Editing an antibody Fv against a YopX domain protein

The target was the YopX protein domain-containing protein from Eubacteriales Family XIII. Incertae Sedis, possibly a single domain of it.

Target sequence: MAIKKISLKIKKHEEPDAIVGAWLTQKDLKEIEASVGEFIYASIGWSGSKSCRAKILGILPESEAGTVGLTEDRIYEGNFKEGETCRVWKHTIWF

Starting Fv, numbered sequentially along each chain: VH: EVQLQQSGAELVRAGSSVKMSCKASGYSFTFFYMNWVKQRPGQGLEWIGYIDALDDKTKYNEKFKGKTTLTVDKSSSTAYMQLRSLTSEDSAVYFCARLDQENSLFYFDYWGQGTTLTVSS VL: DIQMTQTTSSLSASLGDRVTISCRASQDISNYLNWYQQKPDGTVKLLIYYASNLHSGVPSRFSGSGSGTDYSLTISNLEQEDIATYFCQQIQSSPATFGGGTKLEIK

The two are predicted to dock like this:
């Protein structure tokens, strides 16, 4: 089964005490077949130098379609800038 | 450029423990799993297990449970493997290898240079 | 555990030859089969993943094929730098397991 990936614009999401967090619209979650409580990958390029994993902590309003909210620690770890477009897909546990 | 640099060769006595390292650079360390592989002459390659660099979760080949402990230090982007209760059967070259799973296809895309372990009686 | 068998442990060939290295799994692994090259100095590199996908930077003279339980690595137009030992690996189920390796030498 092919993994579904989508392109989303990175937005810093501020949530008190949240870390390792991601927020997506319900539509985008459905597209990548993921749910709140699961992890996603976010990546730009092919070497892993601009990439992170984050836990889906909540749902964005549909007015935010086409974006992924990330906590600041994820933007830093991924070497991202707000406004960049990344590929996003569901994390699958190996074994 | 992605690089995995392993610690140097070890000569240790049977019954002791050893801890070897694998320092990663050129990529987001917590994005990937780190695997460890054993190679003995004439025995080929054996998968030991992995550690998820994000949350420290591990999975071991049952053959190596109790023998092996995998850890990471995120601040230094370094993975460690400890082997306990060493015997001559543990003499081997040990590799770290990065698991790439972007498409859920799972493969070891970059390997360290290997650490040679010699266990003396 | 899924056993991976490389029946040929050593293979001699001439420069420019086409060689095929076989790998058999003890059960269907649904193309979750990777190929690795280990040079004489011990360095290991990924060649092929998911039975037939060429990893970035690997020369196009390498190709992979097969399905089910039977898989092959083919090297066309053999070059001196292809002297190495080649390992298959199944990654479908835990534990991941490797074939015993096929050592390729130039005669």
């Amino acid at each position: 089964m092919a993994i579904k990936k989508i392109s989303l614009k990175i937005k810093k999401h501020e949530e008190p005490d949240a870390i390792v967090g991601a927020w997506l619209t319900q539509k985008d979650l459905k597209e990548i077949e993921a749910s709140v409580g699961e992890f996603i990958y976010a990546s730009i390029g092919w070497s892993g130098s601009k990439s992170c994993r984050a836990k889906i902590l909540g749902i964005l309003p549909e007015s935010e379609a086409g974006t992924v909210g990330l906590t600041e620690d994820r933007i830093y770890e991924g070497n991202f800038k707000e406004g960049e477009t990344c590929r996003v897909w569901k994390h699958t546990i190996w074994f | 450029e992605v690089q995995l640099q392993q610690s140097g060769a070890e000569l240790v006595r049977a019954g002791s423990s050893v801890k070897m390292s694998c320092k990663a650079s050129g990529y987001s360390f917590t994005f990937f799993y780190m695997n460890w592989v054993k190679q003995r002459p004439g025995q080929g390659l054996e998968w030991i297990g992995y550690i998820d660099a994000l949350d420290d979760k591990t999975k071991y080949n049952e053959k190596f449970k109790g023998k092996t402990t995998l850890t990471v230090d995120k601040s230094s982007s370094t993975a460690y493997m400890q082997l306990r209760s060493l015997t001559s059967e543990d003499s081997a070259v040990y590799f770290c290898a990065r698991l790439d799973q972007e498409n859920s296809l799972f493969y070891f895309d970059y390997w360290g240079q290997g650490t040679t372990l010699t266990v003396s009686s | 555990d899924i056993q991976m068998t490389q029946t040929t442990s050593s293979l001699s060939a001439s420069l420019g030859d086409r060689v095929t290295i076989s790998c058999r799994a003890s059960q269907d692994i649904s193309n979750y089969l990777n190929w690795y090259q280990q040079k004489p100095d011990g360095t290991v590199k990924l060649l092929i993943y998911y039975a037939s996908n060429l990893h970035s930077g690997v020369p196009s003279r390498f190709s992979g094929s097969g399905s089910g339980t039977d898989y092959s690595l083919t090297i066309s137009n053999l070059e001196q730098e292809d002297i190495a030992t080649y390992f298959c690996q199944q990654i479908q189920s835990s534990p991941a397991t490797f074939g015993g390796g096929t050592k390729l030498e130039i005669k």

All structures and effects on binding were computed by a structure prediction model, and none was measured.

The first mutant combined VH Phe29Tyr, Asn35Gln and Asp52Tyr, and was computed to bind far more weakly. Asp52, in CDR-H2, had formed a salt bridge with target Arg53, which neutral tyrosine cannot do. The other two residues had only grazed target Glu77 and Trp94. The lost charge was a plausible cause, but the mutant could not be placed reliably, and the starting Fv remained the working design.

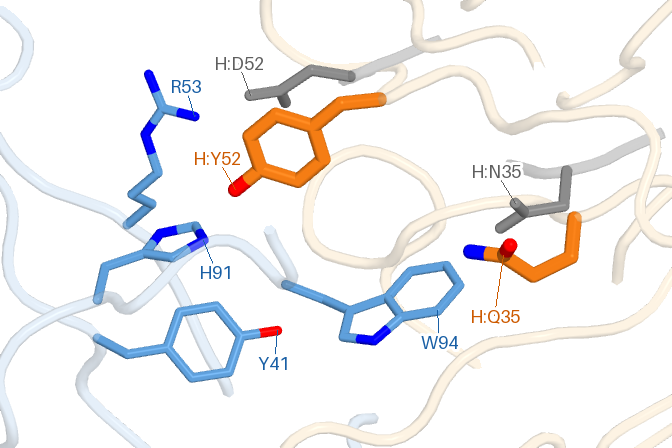
VH Asp52Tyr and Asn35Gln near target Tyr41, Arg53, His91 and Trp94, with old side chains gray, new ones orange and target residues blue. In every panel, a dashed line is a polar contact in that particular model; the description keeps to bonds found in a majority of the models.

The model suggested that VH Asp52Tyr, Glu102Lys and Phe108Met together greatly hindered recognition. In CDR-H3, Glu102 had bridged target Lys5 and Arg87, and Phe108 had rested against target Trp94. No dependable pose emerged, but a lysine between two positive residues would probably be repelled, compounding the loss of Asp52. The edits were dropped.

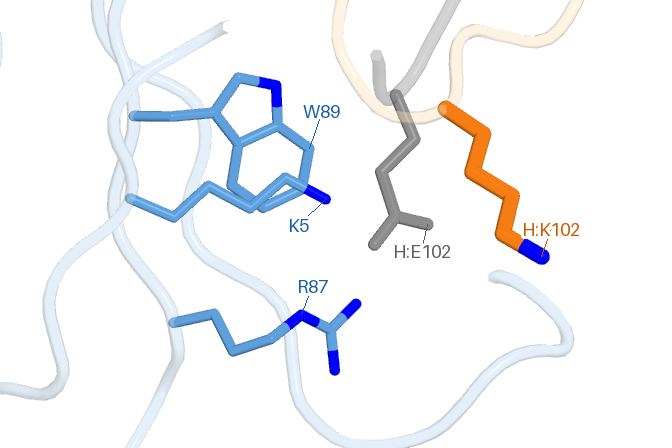
VH Glu102Lys overlaid on the earlier pose, with target Lys5, Arg87 and Trp89.

With VH Asn103Asp and Ser104Leu, predicted affinity went up. At position 103 of CDR-H3, a hydrogen bond to target Lys5 became a salt bridge. Leu104 gave up serine's hydrogen bond to target Thr92 and lay against both Thr92 and Ile3. An acid beside lysine and a hydrophobic group beside isoleucine could each have helped. This mutant became the working design.

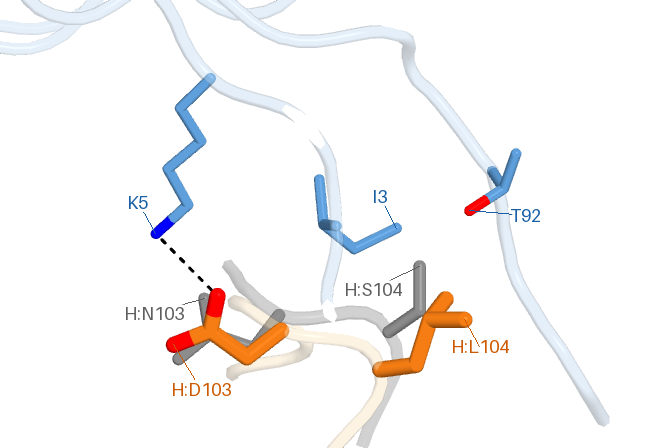
VH Ser104Leu and Asn103Asp with target Ile3, Lys5 and Thr92.

For VH Gly26Gln and Phe106Tyr with VL Gln92Lys, the computation gave tighter binding. Tyr106 kept an aromatic ring against target Trp94, Gln26 brushed target Ser49 as glycine had, and Lys92 in CDR-L3 came into faint contact with target Phe95. VH Tyr50 meanwhile lost contact with Phe95. These small shifts did not explain the gain, but all three edits were kept.

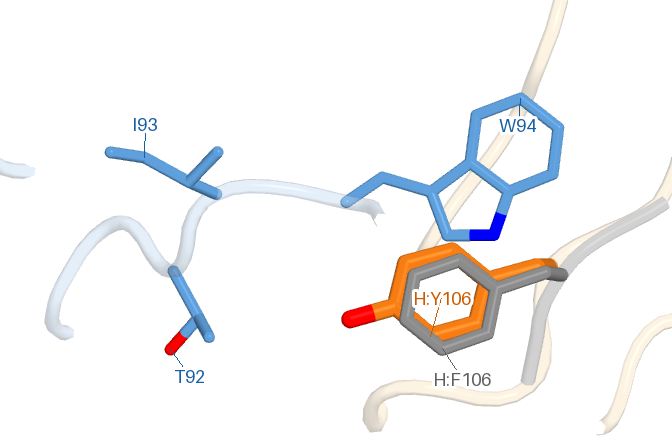
VH Phe106Tyr with target Thr92, Ile93 and Trp94.

According to the model, VH Tyr107Lys with VL Ile91Val enhanced recognition. Position 107 had no lasting target contact in either form, while the shorter Val91 still met target Trp94. Nearby, VL Ala96 reached Trp94 and VH Gln101 gained a hydrogen bond to the backbone of target Thr92, although VH Leu104 lost touch with that residue. The smaller side chain may have let the target's terminal loop settle differently. Both edits joined the working design.

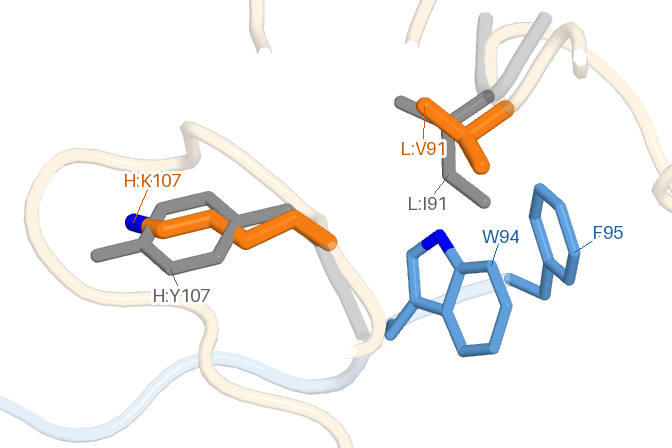
VL Ile91Val and VH Tyr107Lys with target Trp94 and Phe95.

Predicted affinity stayed about level with VH Leu105Asp and VL Tyr50Arg. Neither position, in CDR-H3 and CDR-L2 respectively, engaged the target steadily before or after, which may explain why new charges were tolerated. VL Val91 gained a backbone hydrogen bond to target Trp94 without evident benefit, and the working design was unchanged.

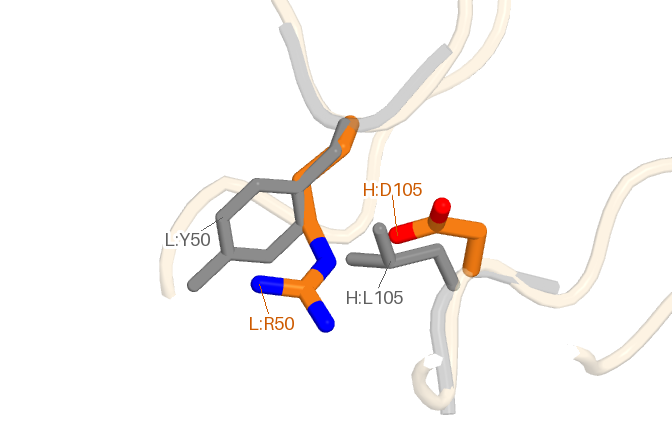
VL Tyr50Arg and VH Leu105Asp, with no target residue near enough to show.

Much weaker binding was computed for VH Asp103Ala with VL Lys92Val. Alanine gave up the salt bridge to target Lys5 and only skimmed that area, while Val92 grazed target Phe95 as lysine had. The missing charge was the likelier cause, consistent with the earlier gain that included Asp103, although VH Thr30 also lost a hydrogen bond to target Arg74. Neither edit was kept.

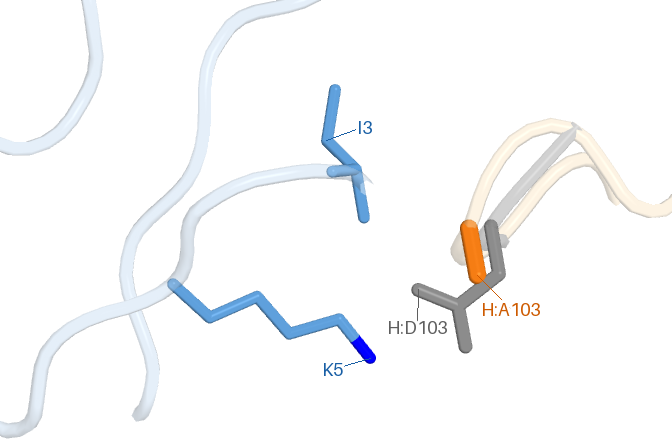
VH Asp103Ala with target Ile3 and Lys5.

The model indicated that VH Phe31Ala, Asp52Glu and Leu54Trp strongly impaired recognition. Phe31, in CDR-H1, had covered target Tyr41, Ser43, Ser51, Cys52 and Trp89, all on strands. Alanine still nestled against Ser51 and Cys52, but its backbone hydrogen bond moved from target Arg53 to Tyr41. Glu52 preserved the salt bridge, and Trp54 added contacts with target Val20 and Arg74. These apparently could not replace the ring, or the larger residues themselves displaced the loop. The mutant was discarded.

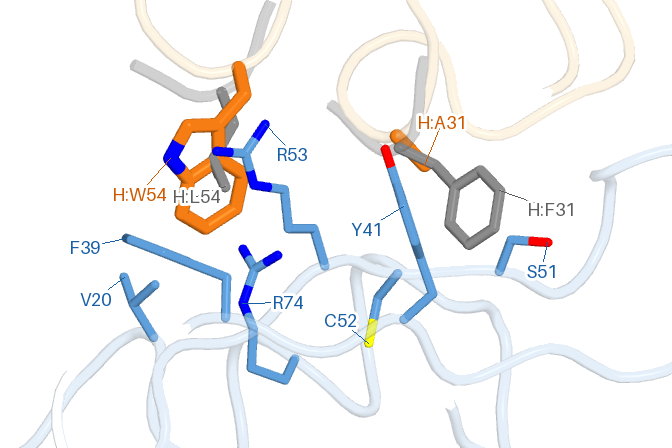
VH Phe31Ala and Leu54Trp with target Val20, Phe39, Tyr41, Ser51, Cys52, Arg53 and Arg74.

VH Tyr27Gly with Tyr33Ala sent predicted affinity far down. Tyr27 had lain against target Gly48, and Tyr33 had hydrogen-bonded to target His91 while touching Trp94. Neither small replacement held any contact, and VH Ser28 and Phe32 also let go of Gly48. The rings probably supported CDR-H1 as well as touching the target, and both were retained.

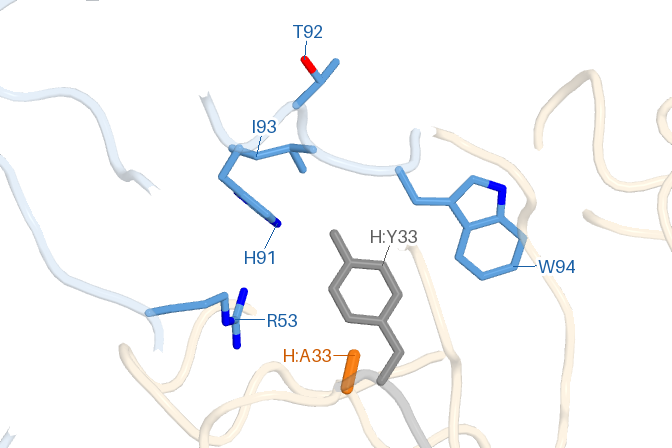
VH Tyr33Ala with target Arg53, His91, Thr92, Ile93 and Trp94.

The computed result for VH Ser28His, Phe31Lys and Tyr106Ser was far weaker binding. Ser28 had hydrogen-bonded to target Gly48, Ser51 and Glu77, where histidine might not fit. The other edits removed rings from the strand surface and from target Trp94. With the pose uncertain, no single cause could be identified, and the mutant was set aside.

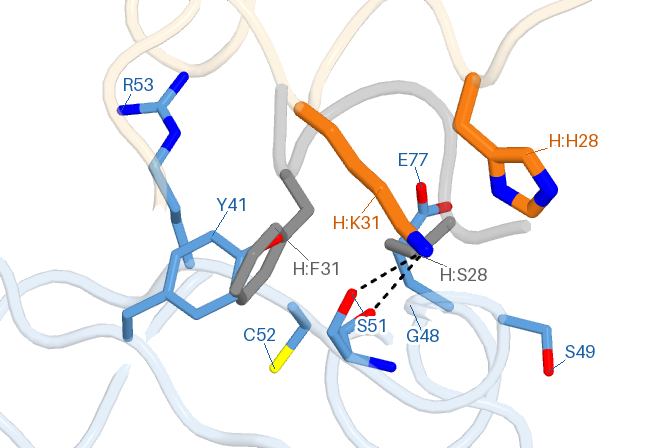
VH Phe31Lys and Ser28His with target Tyr41, Gly48, Ser51, Cys52, Arg53 and Glu77.

In the model, VH Gln26Gly and Leu104Ser with VL Val91Ile and Lys92His markedly hindered recognition. Three of these restored starting residues. Ser104 and Ile91 made only glancing contacts where leucine had met target Ile3 and valine had met target Trp94. Positions 26 and 92 stayed marginal. Looser hydrophobic contact was a reasonable explanation, and the working design stood.

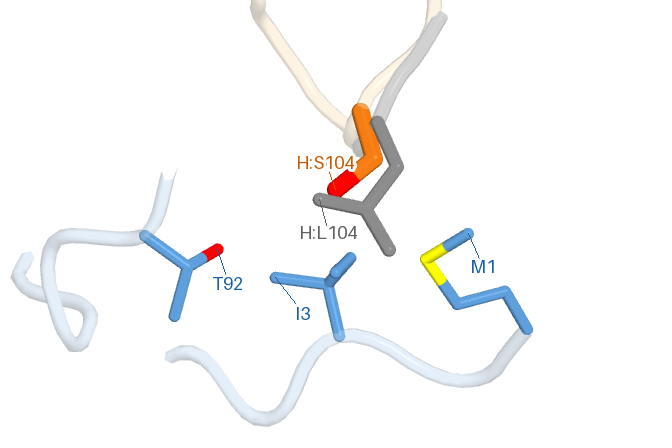
VH Leu104Ser with target Met1, Ile3 and Thr92.

Predicted affinity fell steeply with VH Tyr33Glu, Leu104Pro and Tyr106Phe. Pro104 and Phe106 kept their contacts with target Ile3 and Trp94. Glu33 lost the hydrogen bond to target His91 and the contact with Trp94, and neighbouring CDR-H1 residues lost hydrogen bonds to target Glu77. As with alanine, losing Tyr33 seemed costly, though proline may also have strained CDR-H3. None was adopted.

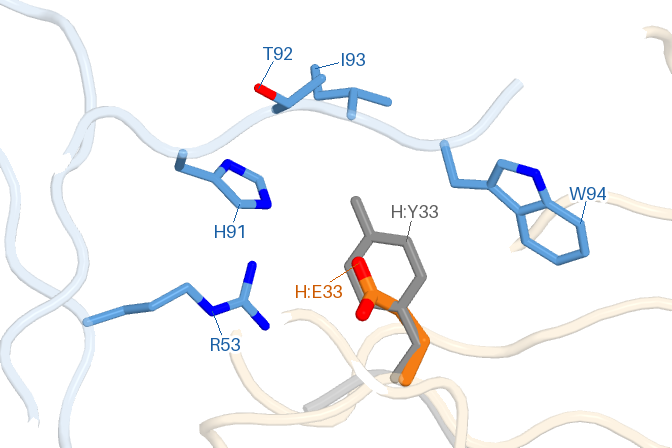
VH Tyr33Glu with target Arg53, His91, Thr92, Ile93 and Trp94.

For VH Thr30Phe with Gln101Glu, binding was computed to be much weaker, and the pose was unresolved. Thr30 had hydrogen-bonded to target Arg53 and to Arg74 and Glu77 in a helix, and phenylalanine lacks its hydroxyl. Gln101 had bonded to target Tyr41 and the Thr92 backbone, and glutamate lacks its amide donor. Either loss could have mattered, and both edits were dropped.

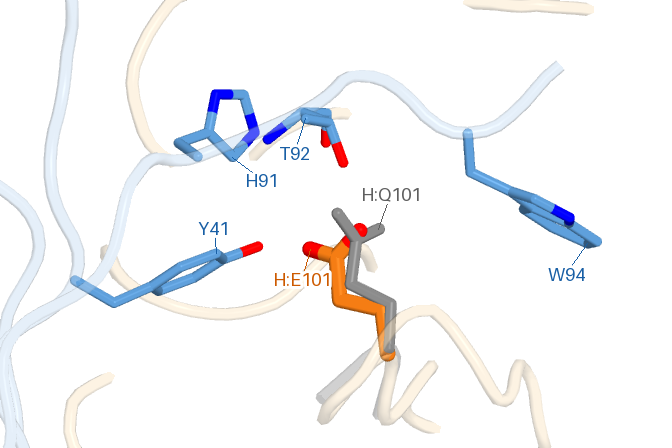
VH Gln101Glu overlaid on the earlier pose, with target Tyr41, His91, Thr92 and Trp94.

The model suggested that VH Asp56Gly and Leu105Asp with VL Tyr50Arg and His55Tyr improved recognition. None of these positions held a persistent target contact before or after. Leu105Asp and Tyr50Arg had been neutral as a pair, with the same new bond from VL Val91 to target Trp94. The gain therefore seemed to need Gly56 in CDR-H2, Tyr55 in CDR-L2 or both, for reasons the contacts did not reveal. All four were carried forward.

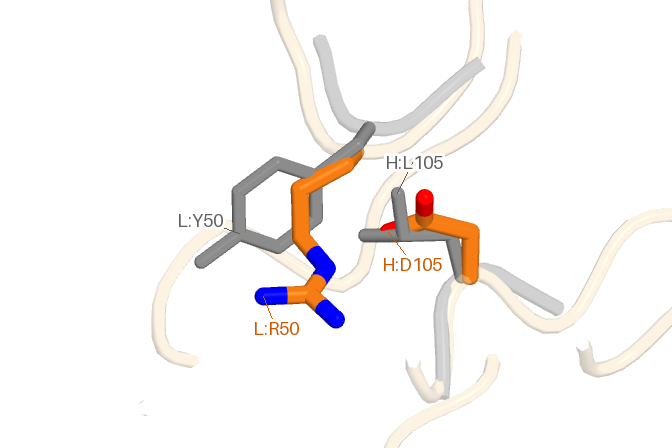
VL Tyr50Arg and VH Leu105Asp, with no target residue within drawing range.

With VH Tyr50Ala and Arg98Thr plus VL Ser93Thr, predicted affinity dropped sharply. Tyr50 had flanked target Trp94, Arg98 had hydrogen-bonded to the backbone of target Ser47, and Ser93 had only brushed target Phe95. The model could not settle on a pose, but the shorter VH side chains probably reached neither partner. The edits were rejected.

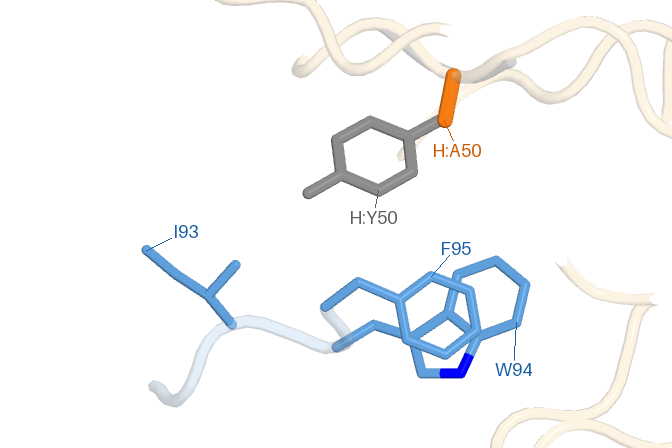
VH Tyr50Ala overlaid on the earlier pose, with target Ile93, Trp94 and Phe95.

The best design carried VH Gly26Gln, Asp56Gly, Asn103Asp, Ser104Leu, Leu105Asp, Phe106Tyr and Tyr107Lys, with VL Tyr50Arg, His55Tyr, Ile91Val and Gln92Lys. It was predicted to bind far better than the starting Fv, with a confidently modelled interface.

Final sequence: VH: EVQLQQSGAELVRAGSSVKMSCKASQYSFTFFYMNWVKQRPGQGLEWIGYIDALDGKTKYNEKFKGKTTLTVDKSSSTAYMQLRSLTSEDSAVYFCARLDQEDLDYKFDYWGQGTTLTVSS VL: DIQMTQTTSSLSASLGDRVTISCRASQDISNYLNWYQQKPDGTVKLLIYRASNLYSGVPSRFSGSGSGTDYSLTISNLEQEDIATYFCQQVKSSPATFGGGTKLEIK

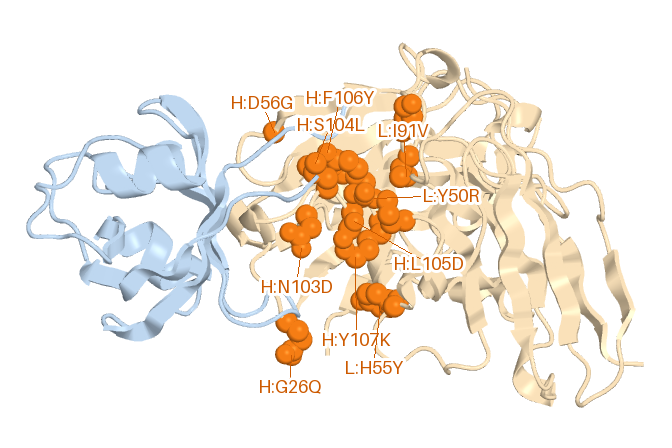
The final complex, with the target pale blue, the Fv pale orange and side chains that differ from the start as orange spheres.

Because edits always came in groups, each preference was an inference. The predictions favored acids facing the target's basic residues: VH Asp52 at Arg53, VH Glu102 at Lys5 and Arg87, and VH Asp103 at Lys5. They favored aromatic rings at VH 27, 31 and 33, against target Gly48, the strand surface around Tyr41, and His91 respectively. Target Trp94 and Phe95 suited a hydrophobic surround that included VH Trp47, Tyr50, Tyr106 and Phe108 and VL Val91, while target Ile3 suited VH Leu104. Hydrogen bonds from VH Ser28, Thr30, Arg98 and Gln101 completed the interface. The predictions disfavored removing or reversing those negative charges, replacing the rings with small or charged residues, and adding bulk at VH 28 or 30.